Interviewer: What surface does this nanobody cover on its target?

Designer: The target is a DUF433 domain-containing protein from Cyanophyceae, and the modelled site spans several helical stretches and adjoining loops, with both hydrophobic and charged side chains. Every structure and binding outcome here comes from computation rather than experiment.

Interviewer: The target sequence is: MTHQELETQLLALTPTEKAEAIQILTQTLNQGSYRITKTPGVCGSEACIANTRIPIWLLVESRRLGITEAQLLNDYPHISAADLVNAWAYANAHPEEIAAAIDKNEAA

The starting nanobody is: QLQLVESGGGLVQAGGSMRLSCAASGSVSLKSAGWHRQAPGKQRELVAAIVSGYTFYDDSVKGRFTISRDNTKNTVYLQMNSLKVEDTAVYYCARLSSTDPSYKYWGQGTQVTVSS

Would you expect changing the binder's lysine 31 to arginine, in CDR1, to loosen its hold?

Designer: No, the predicted hold is about the same. The mutation preserves the positive charge, and neither version settles into a reliable pose, so there are no contacts to compare. The starting design remains the parent, the best design so far, on which the next mutant is built.

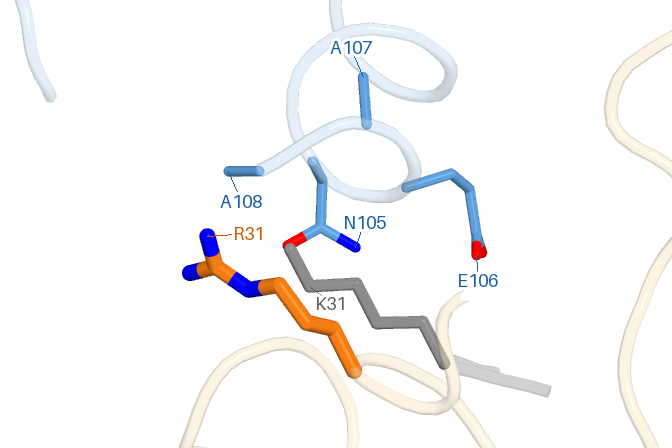
Binder lysine 31 to arginine is shown with target Asn105, Glu106, Ala107 and Ala108, with the old side chain gray, the new one orange and target residues blue. Only one of the repeated predictions is pictured each time, with dashes for its possible hydrogen bonds; some don't hold up in repeat predictions, and the text doesn't count them.

Interviewer: Does the lysine 104 to leucine mutant, in CDR3, bind less well than the parent?

Designer: No, it is predicted to bind better. A well-defined pose appears, with Leu104 against the target's Leu65. A hydrophobic side chain probably suits that neighbour better than a charged one. This mutant becomes the parent.

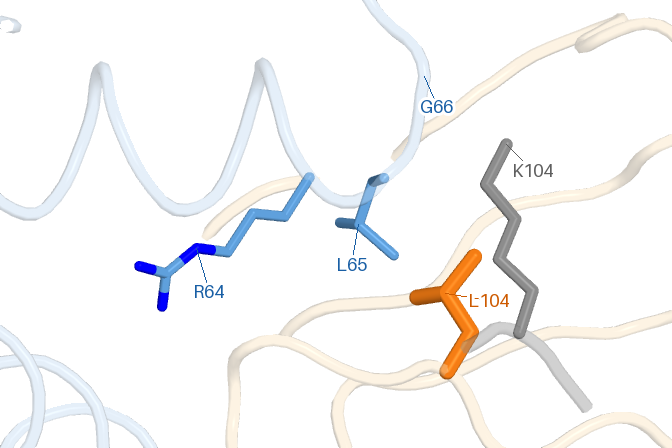
Lysine 104 to leucine is shown with target Arg64, Leu65 and Gly66.

Interviewer: Would serine 29 to arginine, tyrosine 57 to tryptophan and leucine 96 to lysine, one in each CDR, disrupt binding?

Designer: Yes, predicted binding weakens, so the parent stays. Position 29 loses its hydrogen bond to the backbone of target Glu106, while 57 remains peripheral. Leu96 lies against target Glu61, Arg64, Leu65 and Ile102; lysine keeps the Glu61 contact and pairs with Glu106, but brings positive charge near Arg64. No single mutation can be blamed.

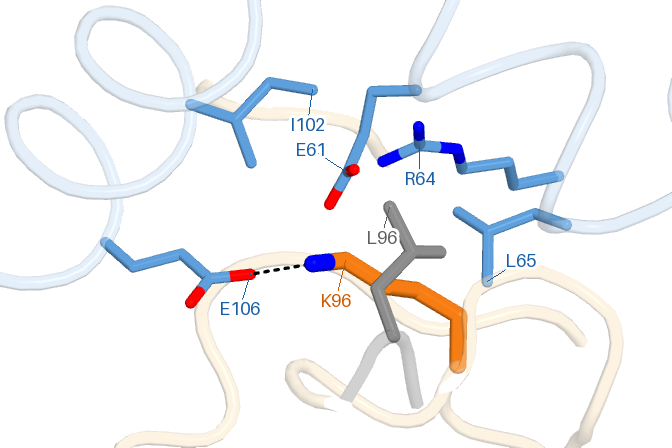
Leucine 96 to lysine is shown with target Glu61, Arg64, Leu65, Ile102 and Glu106.

Interviewer: Would serine 29 to tyrosine and serine 32 to alanine in CDR1, with valine 51 to tryptophan in CDR2, loosen the hold?

Designer: Yes, the predicted hold loosens, and the pose becomes uncertain. In the parent, both serines hydrogen-bond to target Glu106, Ser32 also bonds to target Glu61, and Val51 fits against target Leu58, Glu61 and Ser62. Lost hydrogen bonds or added bulk could be responsible.

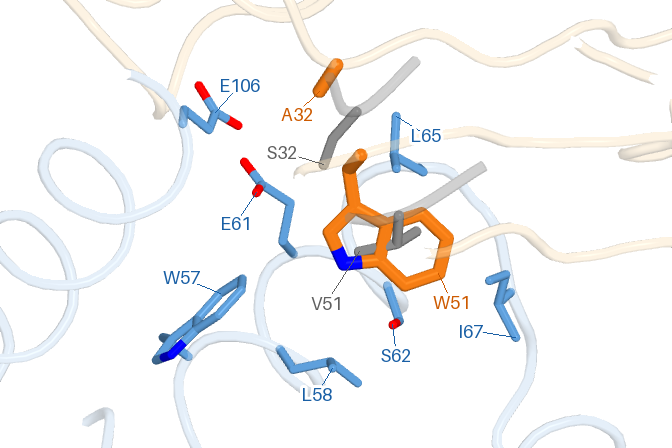
Valine 51 to tryptophan and serine 32 to alanine are shown with target Trp57, Leu58, Glu61, Ser62 and Glu106.

Interviewer: Does the leucine 104 to aspartate mutant bind less well than the parent?

Designer: Yes, far less well in the prediction, and no dependable pose remains. A carboxylate replaces the hydrocarbon beside target Leu65, where it would probably shed water with little in return.

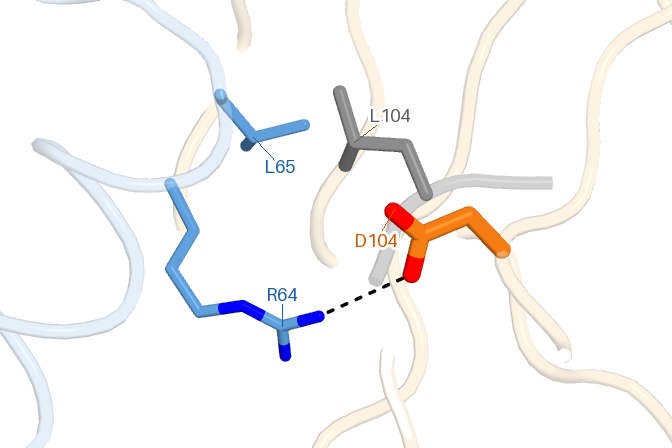
Leucine 104 to aspartate is shown with target Arg64 and Leu65.

Interviewer: Would alanine 33 to tryptophan, tyrosine 54 to tryptophan and alanine 94 to aspartate, across the three CDRs, disrupt binding?

Designer: Yes, predicted binding is severely disrupted, and the binder cannot be placed reliably. Both alanines graze target Leu65 in the parent, and Tyr54 rests on target Leu58. Bulk or charge may fit poorly there, but the three effects cannot be separated.

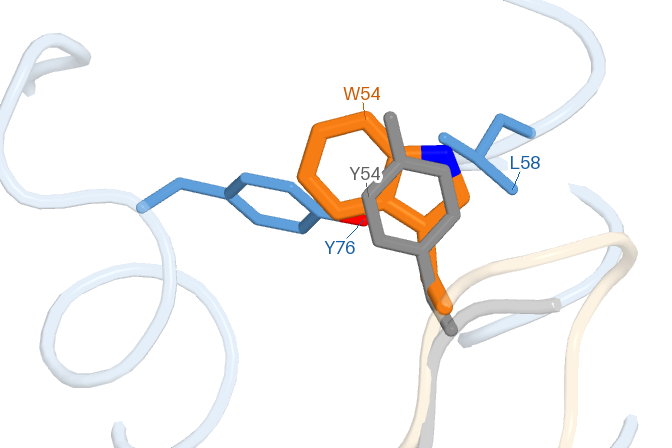
Tyrosine 54 to tryptophan is shown with target Leu58 and Tyr76.

Interviewer: Would you expect leucine 104 to glutamate to loosen the hold?

Designer: Yes, the modelled hold loosens. The contact with target Leu65 gives way to an uncertain pose. With lysine, aspartate and glutamate all behind leucine, this position seems to dislike charge of either sign.

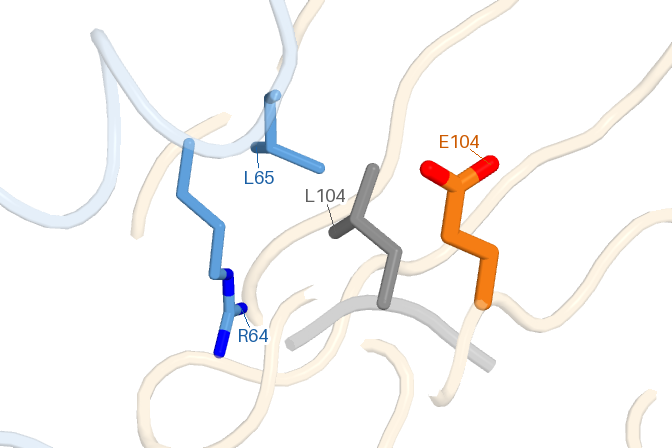
Leucine 104 to glutamate is shown with target Arg64 and Leu65.

Interviewer: Does the serine 102 to arginine mutant, in CDR3, bind less well?

Designer: No, it is expected to bind about as well. Either side chain only brushes target Arg64, which may be why the added positive charge matters little. The parent keeps serine.

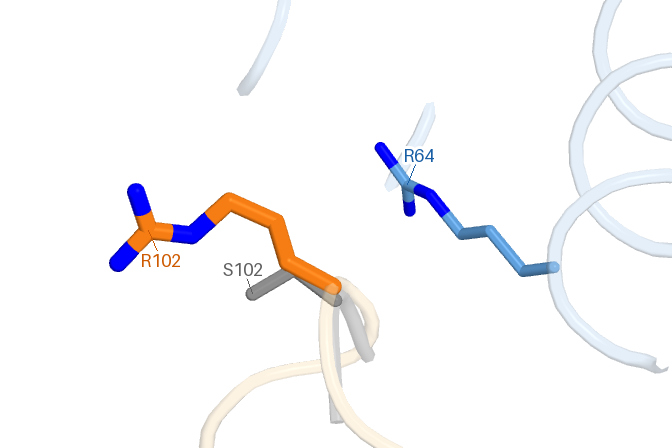
Serine 102 to arginine is shown with target Arg64.

Interviewer: Would leucine 96 to arginine disrupt binding?

Designer: No, computed binding looks undisturbed. Arginine trades most of leucine's packing for salt bridges to target Glu61, Asp103 and Glu106. However, it sits near the target's positive Arg64, and the binder's Ser32 and Pro101 lose hydrogen bonds. Gains and losses seem to cancel, and the parent stays.

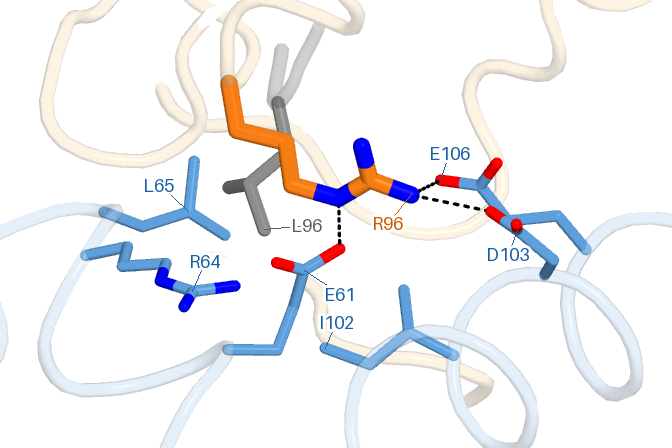
Leucine 96 to arginine is shown with target Glu61, Arg64, Leu65, Ile102, Asp103 and Glu106.

Interviewer: Would serine 29 to lysine loosen the hold?

Designer: No, the predicted hold is essentially unchanged. Lysine gives up the hydrogen bond to the backbone of target Glu106 and merely skims the target's last three residues. Binder Lys31 and Ser32 lose contacts too, so the contacts don't explain the tolerance. Serine stays.

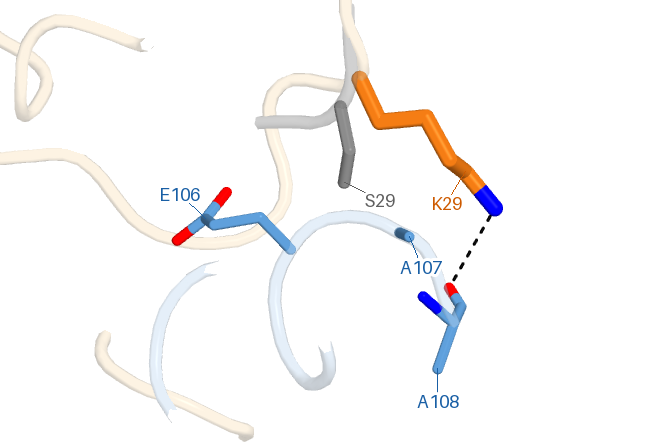
Serine 29 to lysine is shown with target Glu106, Ala107 and Ala108.

Interviewer: Does a CDR2 mutant with tyrosine 54 to asparagine, phenylalanine 56 to leucine and tyrosine 57 to arginine bind less well?

Designer: Yes, it is predicted to bind less well. Asn54 hardly reaches target Leu58. Phe56 covers target Ile67, Leu72, Asp75 and Tyr76, whereas leucine retains only Ile67 and Asp75, and position 57 stays marginal. Reduced aromatic packing is a plausible cause, though no mutation is isolated.

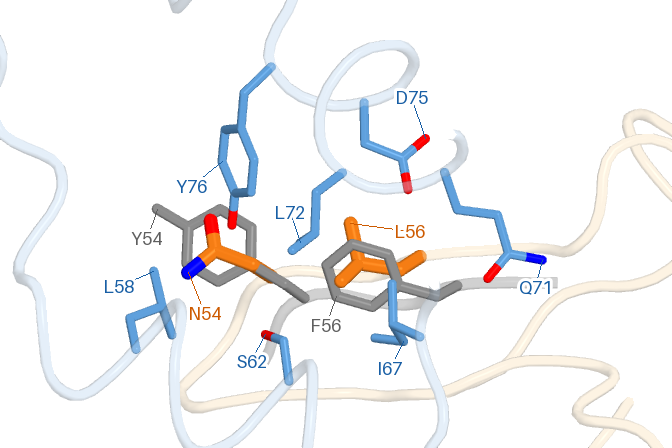
Phenylalanine 56 to leucine and tyrosine 54 to asparagine are shown with target Leu58, Ile67, Leu72, Asp75 and Tyr76.

Interviewer: Would leucine 96 to aspartate disrupt binding?

Designer: No, it enhances predicted binding, and this mutant becomes the parent. Aspartate gives up target Leu65 and Ile102 but forms a salt bridge with Arg64, despite lying near the negative Glu61. Elsewhere, binder Tyr54 gains packing on target Ile67 and Leu72 and a hydrogen bond to Asp75, while binder Ser32, Ala49 and Val51 lose contacts. The benefit could come from the charge, the smaller size or this wider shift.

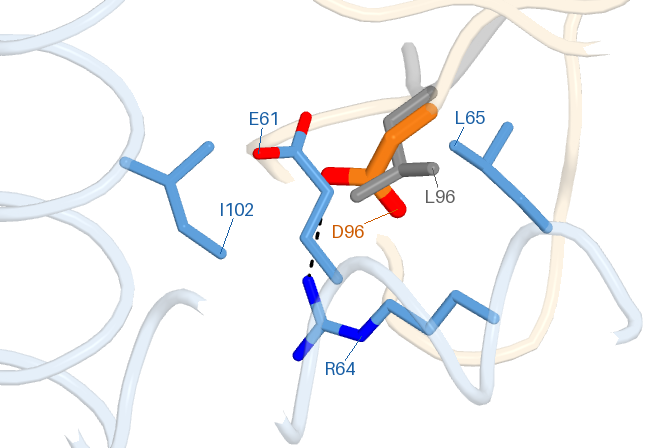
Leucine 96 to aspartate is shown with target Glu61, Arg64, Leu65 and Ile102.

Interviewer: Would you expect arginine 95 to tyrosine, in CDR3, to loosen the hold?

Designer: Yes, it loosens in the model. Arg95 forms a salt bridge with target Glu106, which tyrosine scarcely meets. The binder's Ser29, Lys31 and Ser32 also lose hydrogen bonds to that glutamate, suggesting that arginine holds it in place for CDR1.

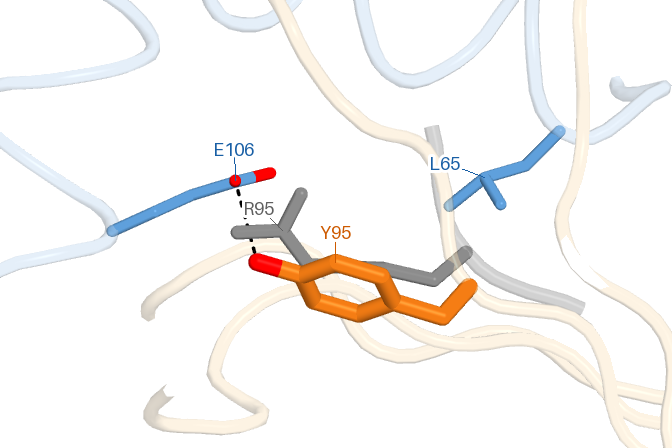
Arginine 95 to tyrosine is shown with target Leu65 and Glu106.

Interviewer: Does the aspartate 96 to alanine mutant bind less well than the parent?

Designer: No, about as well, by prediction. Alanine still touches target Arg64, losing both the salt bridge and the like-charge encounter with Glu61, while binder Ser97 gains a backbone hydrogen bond to Arg64. The salt bridge therefore looks dispensable, and small size may be what the two residues have over leucine. Aspartate stays.

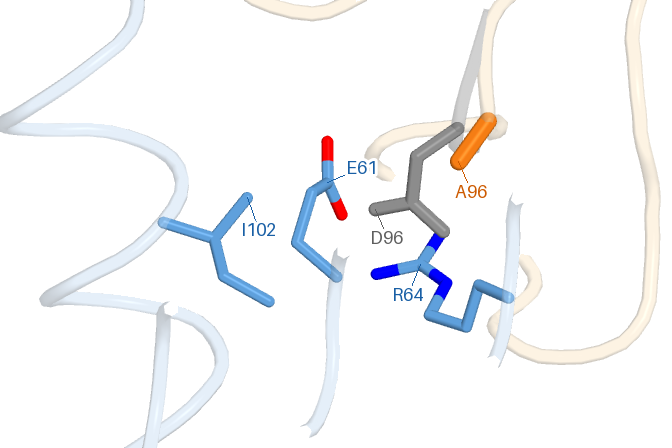
Aspartate 96 to alanine is shown with target Glu61, Arg64 and Ile102.

Interviewer: Would leucine 104 to isoleucine disrupt binding?

Designer: Yes, computed binding is weaker. Isoleucine lies against target Arg64 instead of Leu65, and hydrogen bonds gained elsewhere don't compensate. It branches closer to the backbone than leucine, so shape appears to matter alongside hydrophobicity.

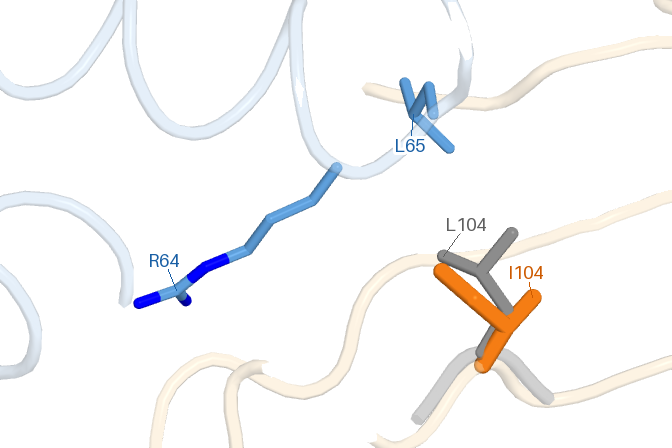
Leucine 104 to isoleucine is shown with target Arg64 and Leu65.

Interviewer: Would proline 101 to leucine, in CDR3, loosen the hold?

Designer: Yes, it is predicted to loosen. Leucine keeps proline's packing on target Arg64, adds a backbone hydrogen bond to it, and reaches target Pro95 and Ala99. Those gains don't explain the result; perhaps proline's rigidity helps shape the loop.

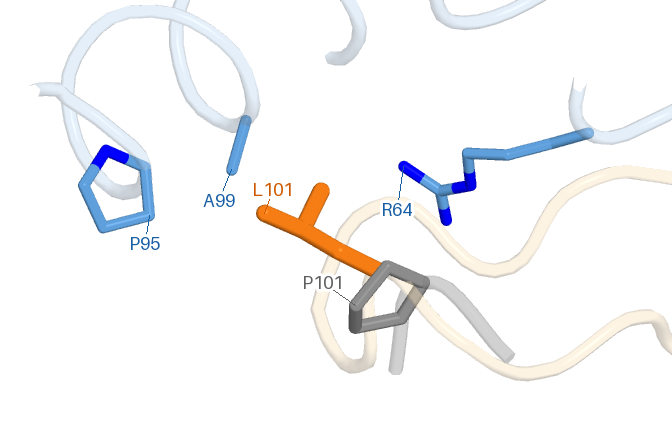
Proline 101 to leucine is shown with target Arg64, Pro95 and Ala99.

Interviewer: Does the tyrosine 54 to phenylalanine mutant bind less well?

Designer: Yes, less well in the model. Removing the hydroxyl eliminates the hydrogen bond to target Asp75. The ring also leaves target Ile67, Leu72, Asp75 and Tyr76, keeping only Leu58. In this parent, the hydroxyl probably anchors the ring across that patch.

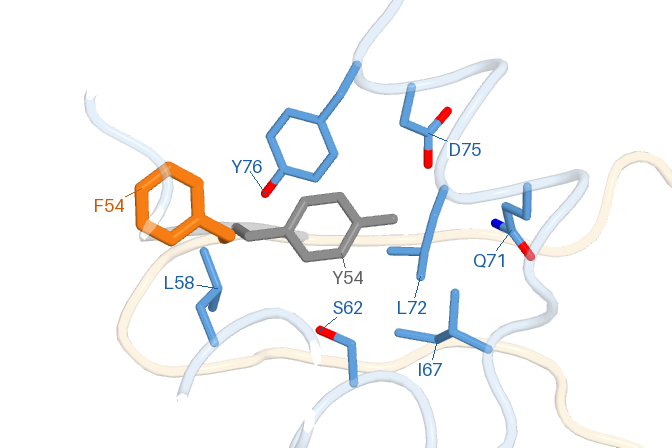
Tyrosine 54 to phenylalanine is shown with target Leu58, Ile67, Leu72, Asp75 and Tyr76.

Interviewer: Would lysine 31 to arginine in CDR1, with valine 51 to isoleucine and glycine 53 to serine in CDR2, disrupt binding?

Designer: No, predicted binding improves, and all three are carried forward. Arg31 hydrogen-bonds to the backbone of target Asn105 instead of Ala108. Where valine meets target Leu58 and Glu61, Ile51 meets Trp57, Glu61, Ser62 and Leu65. Ser53 makes no consistent target contact, and binder Ser32 loses its hydrogen bond to Glu61. Fuller packing at 51 may help, but the credit belongs to the set.

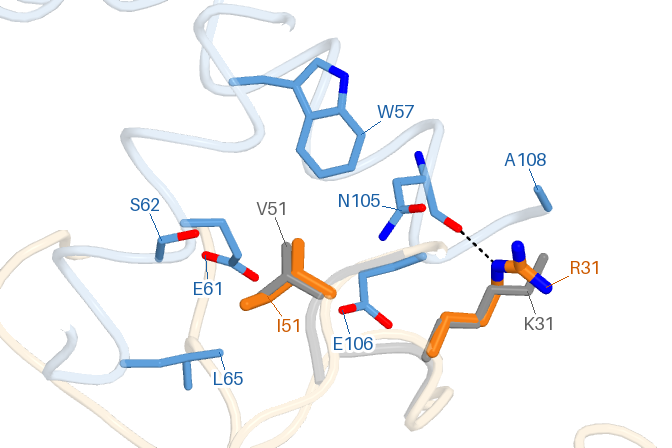
Valine 51 to isoleucine and lysine 31 to arginine are shown with target Trp57, Glu61, Ser62, Leu65, Asn105, Glu106 and Ala108.

Interviewer: Would you expect glycine 34 to tyrosine, in CDR1, to loosen the hold?

Designer: Yes, the predicted hold loosens greatly, leaving no trustworthy pose. Gly34 lies just within reach of target Leu65, so a large ring probably crowds the interface or the binder's own fold. Glycine stays.

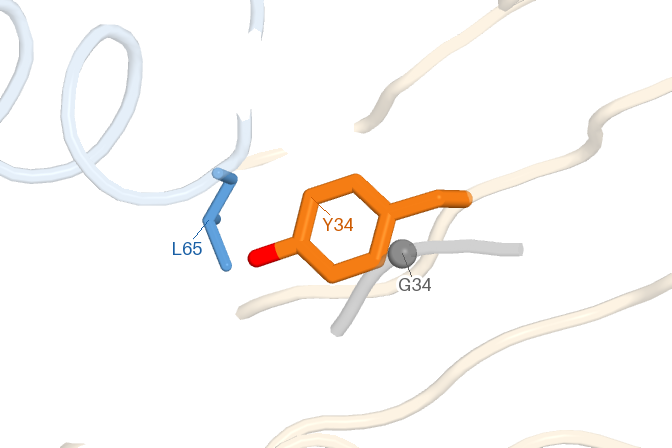
Glycine 34 to tyrosine is shown with target Leu65.

Interviewer: Which design comes out best overall?

Designer: The one combining lysine 31 to arginine, valine 51 to isoleucine, glycine 53 to serine, leucine 96 to aspartate and lysine 104 to leucine. It is predicted to bind far better than the start, with a confidently modelled interface.

Its sequence is: QLQLVESGGGLVQAGGSMRLSCAASGSVSLRSAGWHRQAPGKQRELVAAIISSYTFYDDSVKGRFTISRDNTKNTVYLQMNSLKVEDTAVYYCARDSSTDPSYLYWGQGTQVTVSS

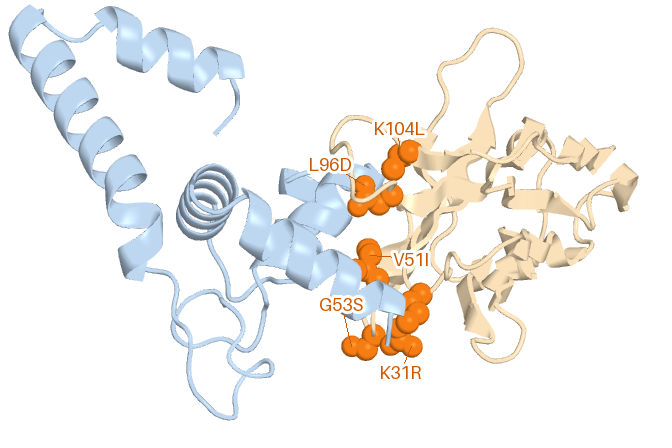
The whole complex is shown with the target pale blue, the binder pale orange and side chains that differ from the start as orange spheres.

Interviewer: So what does this target want from a binder?

Designer: The predictions favor well-fitted hydrophobic packing beside a polar network. At binder position 104 they favor leucine, which meets target Leu65 when introduced, although that is not among the best design's main contacts. In CDR2 they favor Tyr54, spanning the patch from target Leu58 to Tyr76 with its hydroxyl on Asp75. Binder Ile51 and Phe56 extend the packing, though neither is tested alone, and framework His36 and Leu46 contact the target from Leu65 to Ile67.

On the polar side, they favor binder Arg95 paired with target Glu106, supported by hydrogen bonds from binder residues 29, 31 and 32, while Ser98 bonds to target Asp103. Position 96, beside target Glu61 and Arg64, does best with something small, either aspartate or alanine, and position 101 prefers proline to leucine.

The predictions argue against charge or isoleucine at 104, a bulky ring at 34, and giving up either the hydroxyl at 54 or the salt bridge at 95. Extra contacts alone are no guarantee of better predicted binding.